# Mutating a nanobody against a GAF domain-containing protein

The target was a GAF domain-containing protein from Comamonadaceae.

Target sequence: MKMNPFAPSDFGPDSISVRVSELLVATADNTDEGIDRSIGEVLKLLRERMGMDVVFVSEFVNGERVFRKVDQAPGVKVIAEGEGAPLEQSWCQRVVDGRLPQYIADAKKEPAAAPLLKELPFPIGTHLSTPLVLGNGEVYGTLCCFSFEPNGHVSFEDLTRLKLTAKLAAQRLESRRQAQASAPAPARRAAGGVPDWQLKPK

Starting nanobody, numbered sequentially along the chain: ELQLVESGGGLVQAGGSLTVSCAASGRTISNYAMGWSRQAPGKERELVAVITIGGNTFYADTVKGRFTISRDNAKNTLYLQMNSLKPEDTAMYYCAAGDGLLTAWKYWGQGTQVTVSG

This is the structural model for those sequences.
């Protein structure tokens, strides 16, 4: 039985899922800046709708987990874009390799998470995290969100929405990598070859 | 290197107030999350208060409403104001600094003793 996890039982996708698809698929700008903007808008939408404190996309690169896009509630700043940490010790890697569940309602009560809390310089209550998996099976990183205190308004439906968002975001990130791999060699472009789409809005 | 030195501990009556300070040198504290931990004899170290790089504050349930963490970036100093002190607050209080979600407070002070008589 196929069921849209983002829709009411008898009806189409909820408005959040539609807006995510609009931002990441239907109206997406393929420039690096356009991809970053679309992801940033989606992160803000998800955080606000779930009532969470922090949401982010991370990238796994060179043995580190690096925060690539971050949205934090007004007045909240606990992580920053560009911050990296050893991948093998991150919560992100623990989710990817199954040492942490993707849905944690209350980290103080989750046996896999509770021992980790005293190592953090801020609390975690509710934590959702899902891998960003590219078409070739490579894990790009994770899409995560959390609140400082347990959040009773978050459910498995929110995890399902996060998973859809991660799938769409991974497709955008994969398309960016494919476009970059197809680009002409820089030496032939040293004469200031700015692509026409950057120069000619008419 | 960031160096941290606590001061201001002492003996205080139950119900009283005390401020402990942590003077930092070598680097500015504005780029670190800062925290206070305490350890009573025979007990594990307990994180009691944190102030993040962005100024958000978090407290252990046992001290929430009674303790206030703050920092003065111009003086490169972290503070813990402790009000309504209880004998259970008796401990060595340690200042710490860390730089993200990575495990661990990276820099620690030597501690200052707070004793609440009661």
């Amino acid at each position: 039985m196929k069921m849209n996890p983002f829709a009411p039982s008898d009806f189409g996708p909820d408005s959040i899922s539609v807006r995510v698809s609009e931002l990441l698929v239907a109206t997406a700008d393929n420039t690096d800046e356009g991809i970053d903007r679309s992801i940033g808008e989606v992160l803000k939408l998800l955080r606000e709708r779930m009532g969470m404190d922090v949401v982010f996309v991370s990238e796994f690169v060179n043995g580190e987990r690096v925060f690539r896009k971050v949205d934090q509630a007004p007045g909240v700043k606990v992580i920053a874009e560009g911050e990296g940490a050893p991948l093998e010790q991150s919560w992100c890697q623990r989710v990817v390799d199954g040492r942490l569940p993707q849905y944690i309602a209350d980290a103080k009560k989750e046996p896999a998470a509770a021992p980790l809390l005293k190592e953090l310089p801020f609390p975690i209550g509710t934590h959702l995290s899902t891998p960003l998996v590219l078409g070739n099976g490579e894990v790009y990183g994770t899409l995560c969100c959390f609140s400082f205190e347990p959040n009773g308004h978050v459910s498995f439906e929110d995890l399902t929405r996060l998973k859809l968002t991660a799938k769409l975001a991974a497709q955008r990130l994969e398309s960016r990598r494919q476009a970059q791999a197809s680009a002409p060699a820089p030496a032939r472009r040293a004469a200031g070859g700015v692509p026409d789409w950057q120069l000619k809005p008419k | 290197e960031l160096q941290l030195v606590e001061s201001g501990g002492g003996l205080v009556q139950a119900g009283g107030s005390l401020t402990v300070s942590c003077a930092a040198s070598g680097r500015t504290i504005s780029n670190y999350a800062m925290g206070w931990s305490r350890q009573a004899p025979g007990k594990e170290r307990e994180l009691v208060a944190v102030i993040t790089i962005g100024g958000n504050t978090f407290y252990a349930d046992t001290v929430k409403g009674r303790f206030t963490i703050s920092r003065d970036n111009a003086k490169n100093t972290l503070y813990l104001q402790m009000n309504s002190l209880k004998p259970e607050d008796t401990a060595m209080y340690y200042c710490a600094a860390g730089d993200g979600l990575l495990t661990a407070w990276k820099y620690w002070g030597q501690g200052t003793q707070v004793t609440v008589s009661g």

All structures and binding effects described here came from computational prediction, not from experiments.

## Step 1: Position 102

The nanobody's CDR3 was mutated from L to I at position 102. The starting design had no reliable pose, so the contacts of L102 were unknown.

The variant far outperformed the start in silico and became the template, the design on which further mutations were made. I102 rested against target A85. Its branched side chain may have fitted that small nonpolar surface better, though this hardly explains so large a gain.

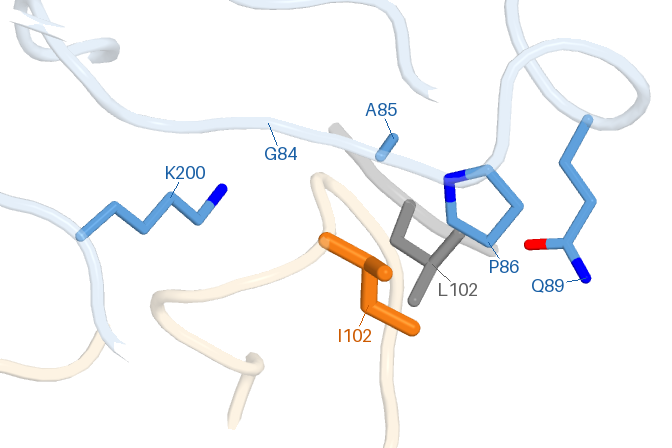
L to I at position 102, with the old side chain gray, the new one orange and target residues including G84, A85 and P86 blue. Dashes in these pictures mark polar contacts in a single prediction; some don't hold up in repeat predictions, and the text doesn't count them.

## Step 2: Positions 99 and 103

D to G at position 99 was paired with T to R at position 103. In CDR3, D99 had no consistent target partner, while T103 grazed target R65, A85, E119, L120 and P121.

The pair was predicted to weaken binding greatly and was dropped. No dependable pose emerged. Glycine may have loosened the loop, or the long, charged arginine may have fitted poorly.

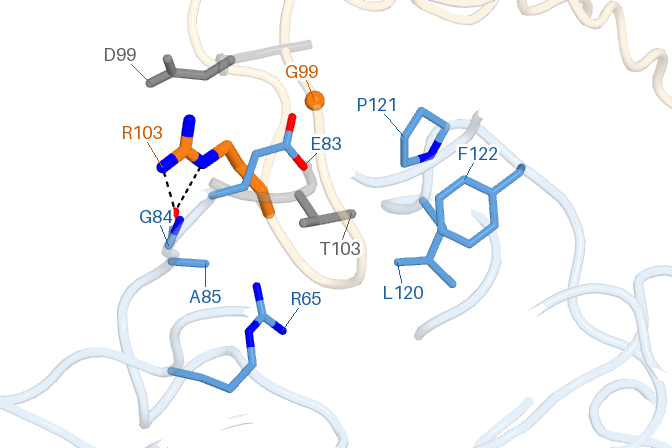
T to R at position 103 and D to G at position 99, with target R65, E83, L120 and P121.

## Step 3: Positions 102 and 104

Next came I to F at position 102 and A to Y at position 104. I102 had contacted target A85, and A104 had brushed target E119 and P121.

Predicted to bind more tightly, this variant became the template. F102 lay against target E64, G84, A85 and P86, with a hydrogen bond between its backbone and that of G84. Y104 met target P86, and T103 gained target F67. The larger rings probably buried more surface, but neither could be credited separately.

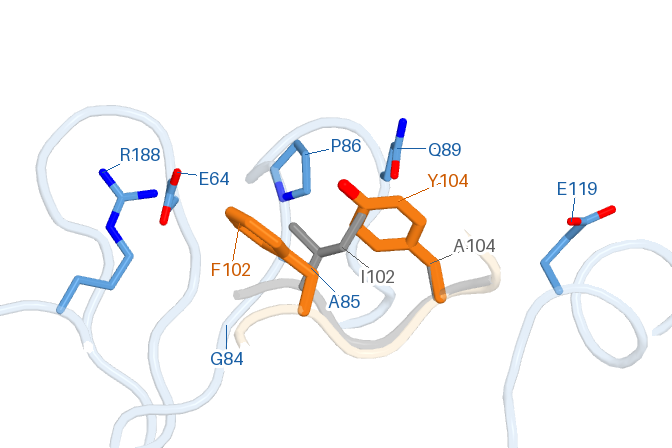
I to F at position 102 and A to Y at position 104, with target E64, G84, A85 and P86 and the old binder overlaid on the new pose.

## Step 4: Positions 56 and 105

This step combined N to R at position 56 with W to F at position 105. N56, in CDR2, had hydrogen-bonded to the target backbone at G75 and K77. W105, in CDR3, had done so at target K118 while lying against E119, L120 and P121.

The variant underperformed by a wide margin in silico and was discarded. It could not be placed reliably. Lost hydrogen bonds were a plausible cause, since phenylalanine lacks tryptophan's ring NH and arginine has a very different reach from asparagine.

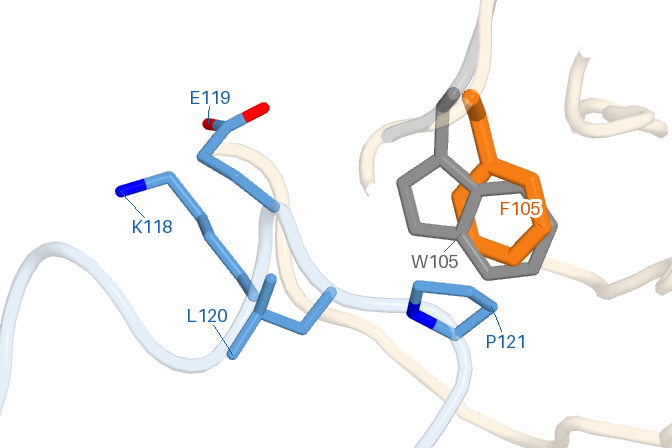
W to F at position 105, overlaid on the earlier pose, with target K118, E119, L120 and P121.

## Step 5: Position 54

CDR2 was changed from G to L at position 54. The backbone of G54 had hydrogen-bonded to that of target K77.

The mutation was expected to reduce affinity sharply, so the template stayed. L54 contacted target G75, V76 and K77, but the nanobody moved. Although Y104 gained target A85, A33 lost target P121, T52 lost target V78, and N56 lost its bond to target G75. The turn probably had little room for a large side chain.

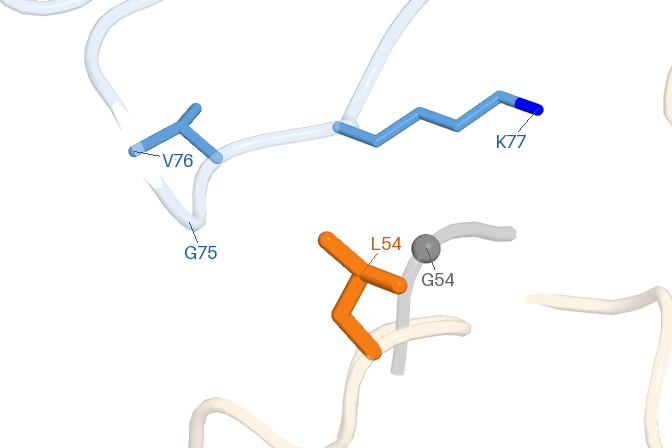
G to L at position 54, with target G75, V76 and K77.

## Step 6: Positions 101 and 103

CDR3 received L to F at position 101 and T to R at position 103. L101 had shared a backbone hydrogen bond with target G84. T103 had hydrogen-bonded to target R65 and touched F67 and F122.

Much weaker binding was predicted, and neither mutation was kept. In an altered pose, F101 lay along target K77 to A80 and R103 formed a salt bridge with target E83. G54 lost its bond to target K77, and W105 lost target L120. The new contacts apparently did not repay the displacement.

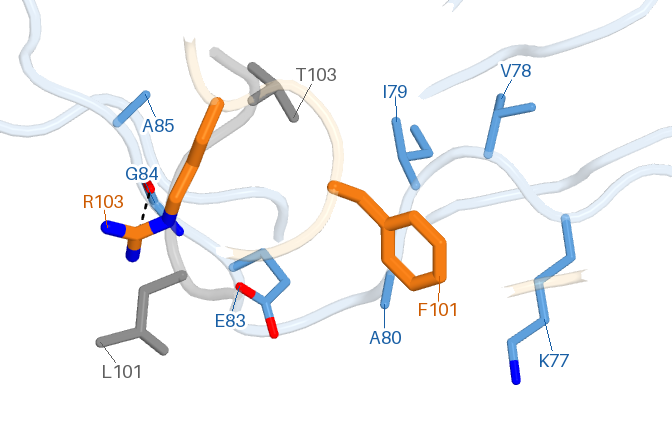
T to R at position 103 and L to F at position 101, with target K77 to A80 and E83.

## Step 7: Positions 33 and 98

A to D at position 33, in CDR1, accompanied G to A at position 98, in CDR3. A33 had rested on target P121, while G98 had no lasting target contact.

Together they were expected to enhance affinity, and both entered the template. D33 stayed against target P121, which A98 just reached. The pose changed: F58 gained target V78 and F102 gained target F67 and W91, while T52 loosened from target V78 and G54 lost its backbone bond. Alanine may have stiffened CDR3, but the mutations were not tested separately.

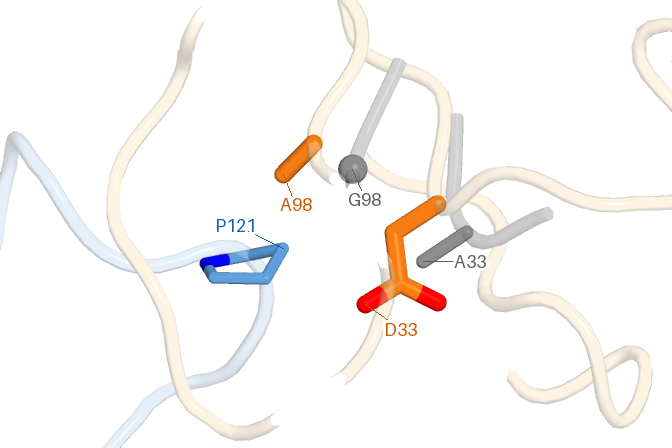
A to D at position 33 and G to A at position 98, with target P121.

## Step 8: Positions 33 and 102

The mutations were D to A at position 33 and F to L at position 102. D33 had contacted target P121. F102 had occupied a hydrophobic pocket of target F56, F67, W91, L120, F122, I124 and F146.

The variant roughly matched the template in silico and did not replace it. A33 only skimmed target P121, as L102 did target E83 and G84. T52 gained contacts with target K77 and V78, and A98 settled onto target P121, perhaps offsetting the vacated pocket and losses at nanobody F58 and L101.

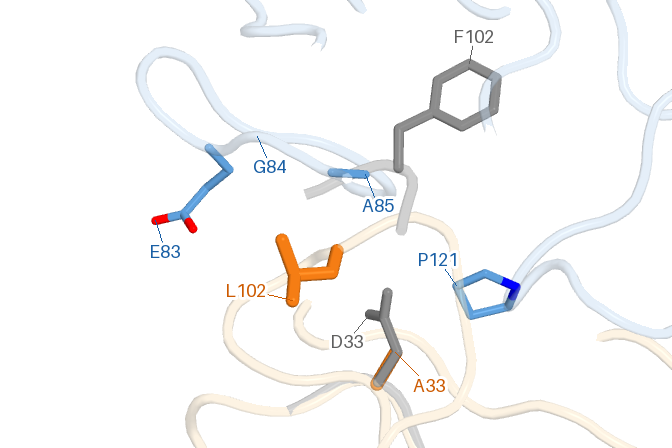
F to L at position 102 and D to A at position 33, with target E83, G84, A85 and P121 and the old binder overlaid on the new pose.

## Step 9: Positions 52 and 102

T to A at position 52 was combined with F to L at position 102. T52, in CDR2, had lightly touched target K77, V78 and P121, and F102 had sat in the pocket.

This variant was predicted to bind far more weakly and was set aside. A52 grazed target K77 and V78. L102 contacted target F56, F67, I79, F122 and F146 but missed W91, L120 and I124. Either smaller side chain could have been responsible.

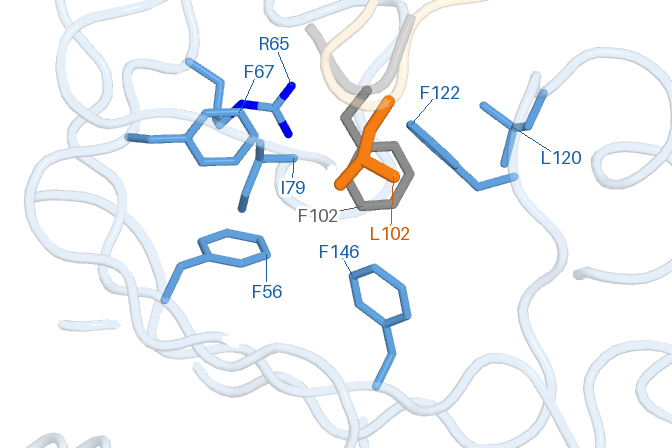
F to L at position 102, with target F56, F67, I79, F122 and F146.

## Step 10: Position 102

F to L at position 102 was made alone, replacing the ring in the target's hydrophobic pocket.

In silico it underperformed heavily, and the template stood. L102 held no stable contact, and L101 lost its backbone hydrogen bond to target R65. With D33 in the nanobody, the ring seemed necessary to seat CDR3, although step 8 had tolerated leucine alongside A33.

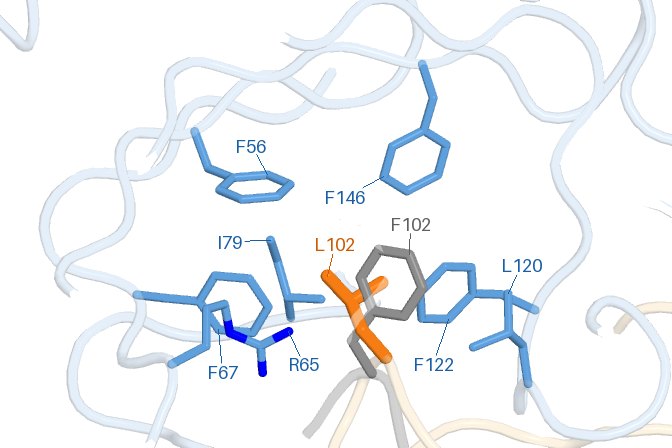
F to L at position 102, with target F56, R65, F67, L120 and F122.

## Step 11: Position 52

T to A at position 52 was also made alone. T52 had made only glancing contact with target K77, V78 and P121.

The change was predicted to weaken binding substantially and was not retained. A52 still brushed target K77 and V78, and A98 gained firmer contact with target P121. These small differences did not explain the loss.

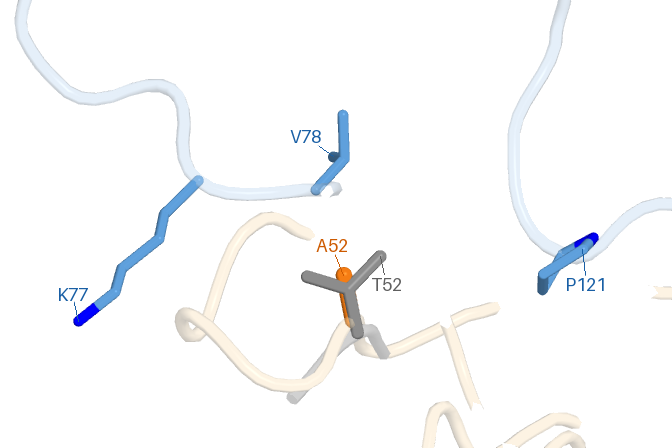
T to A at position 52, with target K77, V78 and P121.

## Step 12: Positions 56 and 105

N to S at position 56 came with W to N at position 105. N56 had hydrogen-bonded to the target backbone at G75 and K77 and touched V78. W105 had bonded to the target backbone at K118 and E119 and covered E119 to P121.

A large reduction in affinity was expected, leaving the template unchanged. No trustworthy pose remained. Serine may have been too short to keep the bonds, or asparagine too small to replace the ring.

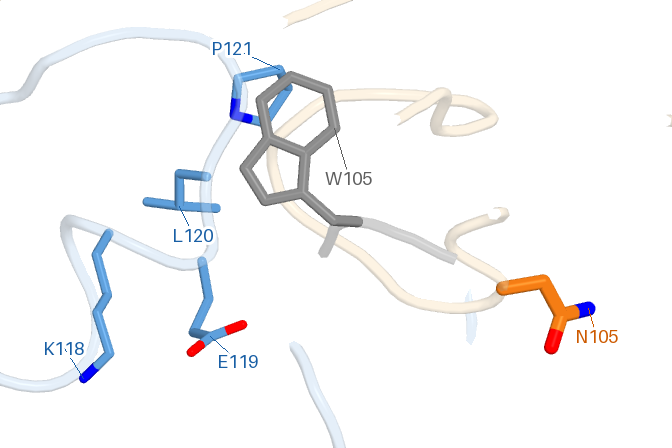
W to N at position 105, overlaid on the earlier pose, with target K118 to P121.

## Step 13: Positions 58 and 101

This step introduced F to R at position 58 and L to Y at position 101. F58, in CDR2, had nestled among target V78, F122, P123 and F148. L101 had touched target E83, its backbone hydrogen-bonding to target R65.

The variant greatly underperformed in silico and was dropped. R58 kept only target P123, and Y101 skimmed target G82 to G84. As the pose moved, V50 lost target P121 and N56 lost its hydrogen bonds. A charge probably suited the hydrophobic patch poorly, though tyrosine may also have contributed.

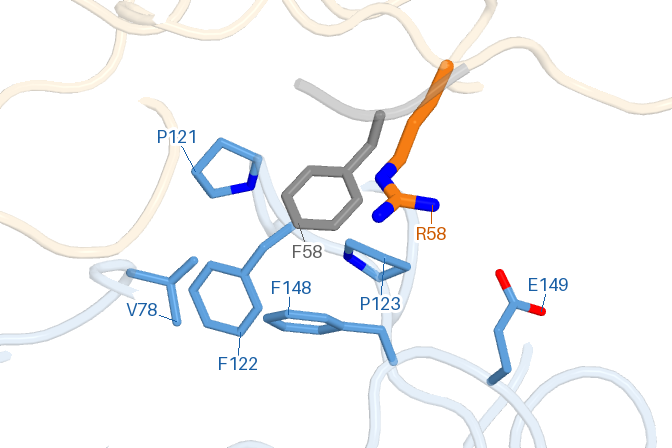
F to R at position 58, with target V78, F122, P123 and F148.

## Step 14: Position 54

The mutation was G to Y at position 54. In this template, G54 had only grazed target K77.

Binding was predicted to be much weaker, so glycine stayed. Y54 contacted target K77 and V78 and hydrogen-bonded to E83. However, F102 lost target W91, and framework D61 approached the similarly charged target E149. As with leucine, bulk here seemed to gain local contacts at a cost elsewhere.

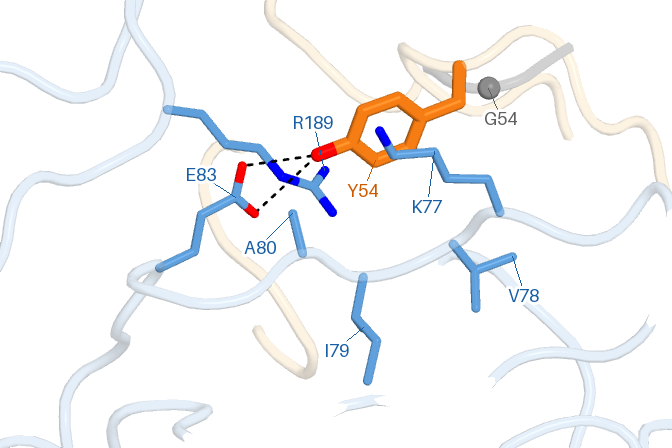
G to Y at position 54, with target K77, V78 and E83.

## Step 15: Positions 102 and 104

F to L at position 102 was joined by Y to P at position 104. F102 had filled the pocket, while Y104 had hydrogen-bonded to the backbone of target Q89 and leaned on E119 and L120.

The pair was expected to reduce affinity markedly and was discarded. L102 reached only part of the pocket, P104 touched target Q89 and E119 without the hydrogen bond, and W105 lost its bond to target K118. Proline may have distorted the loop, but leucine alone had already been costly.

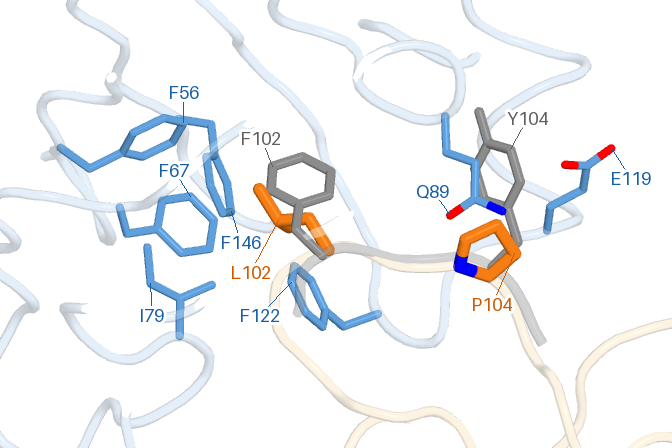
F to L at position 102 and Y to P at position 104, with target F67, Q89, E119 and F122.

## Step 16: Positions 33 and 52

D to A at position 33 was paired with T to A at position 52. D33 had rested on target P121, and T52 had brushed target K77, V78 and P121.

The combination was predicted to strengthen binding and became the template. A33 and A98 both contacted target P121, and A52 met target V78. G54 regained its bond to target K77 and framework R45 reached target K118, although F102 lost target W91 and L120.

This variant differed from that of step 11 only at position 33, so the value of A52 depended on that residue. Removing a charge beside the target's nonpolar P121 may have let CDR2 settle closer.

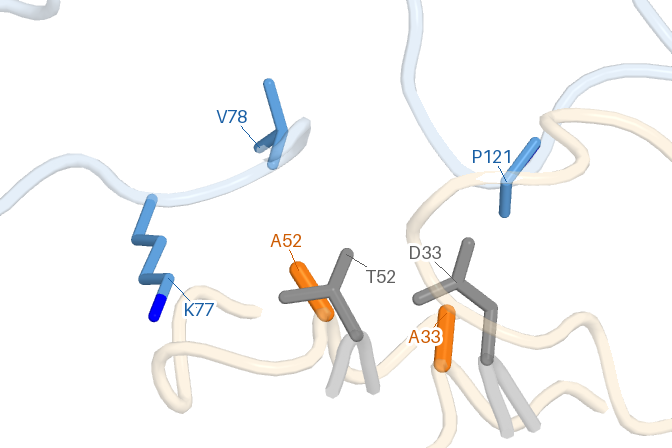
T to A at position 52 and D to A at position 33, with target K77, V78 and P121.

## Step 17: Positions 103 and 104

T to R at position 103 accompanied Y to P at position 104. T103 had contacted target F122. Y104 had lain against target Q89, E119 and L120, hydrogen-bonding to the Q89 backbone.

The variant underperformed severely in silico and was not adopted. R103 touched target A85 and hydrogen-bonded to the G84 backbone, while P104 scarcely reached target Q89. In the shifted pose, R45 and L47 lost target K118, and A98 lost target P121. Either mutation could have reshaped CDR3.

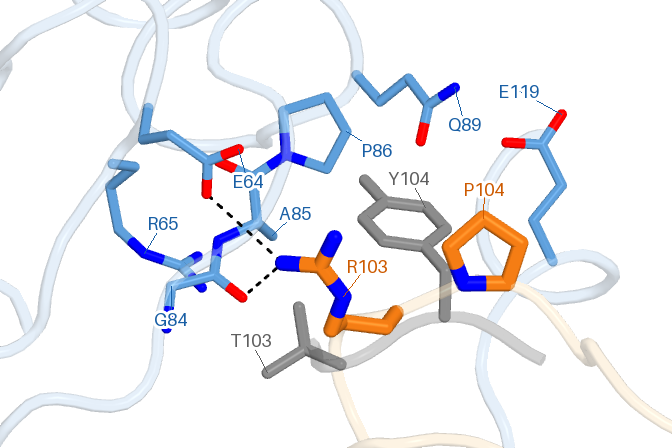
T to R at position 103 and Y to P at position 104, with target G84, A85, Q89 and E119.

## The final design

The best design came from step 16 and far outperformed the start in silico, with a confidently predicted interface. Its net mutations were T to A at position 52, G to A at position 98, L to F at position 102 and A to Y at position 104.

Final sequence: ELQLVESGGGLVQAGGSLTVSCAASGRTISNYAMGWSRQAPGKERELVAVIAIGGNTFYADTVKGRFTISRDNAKNTLYLQMNSLKPEDTAMYYCAAADGLFTYWKYWGQGTQVTVSG

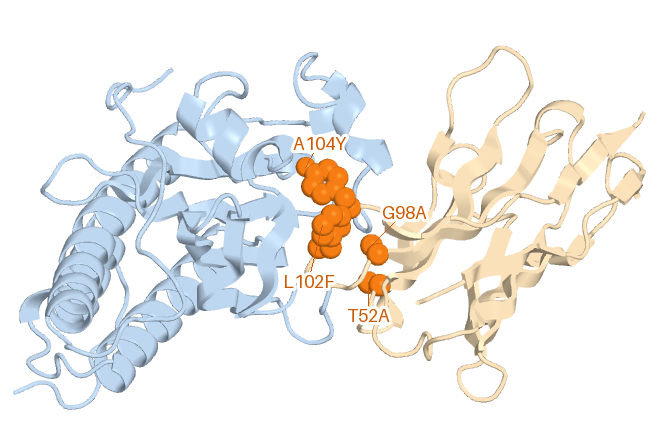
The final complex, with the target pale blue, the nanobody pale orange and side chains that differ from the start as orange spheres.

## What this target wants from a binder

The predictions favored aromatic side chains on largely nonpolar surfaces: nanobody F58 against target V78, F122, P123 and F148, and nanobody Y104 and W105 around target E119 to P121, where both also hydrogen-bonded to the target backbone. They preferred F102 as well, though its placement varied and it finally lay on target A85 and P86. In the final model, framework R45 and D61 added salt bridges to target E119 and K108, respectively.

Small residues were favored where the chains came close: nanobody A33 and A98 at target P121, A52 at target V78, and G54 beside target K77, with nanobody N56 bonding to the nearby target backbone.

The predictions disfavored bulk at nanobody position 54, and D33 combined with either A52 or L102. Variants carrying R103 or P104, or replacing N56, F58, L101 or W105, also fared poorly, although those mutations were only tested in pairs.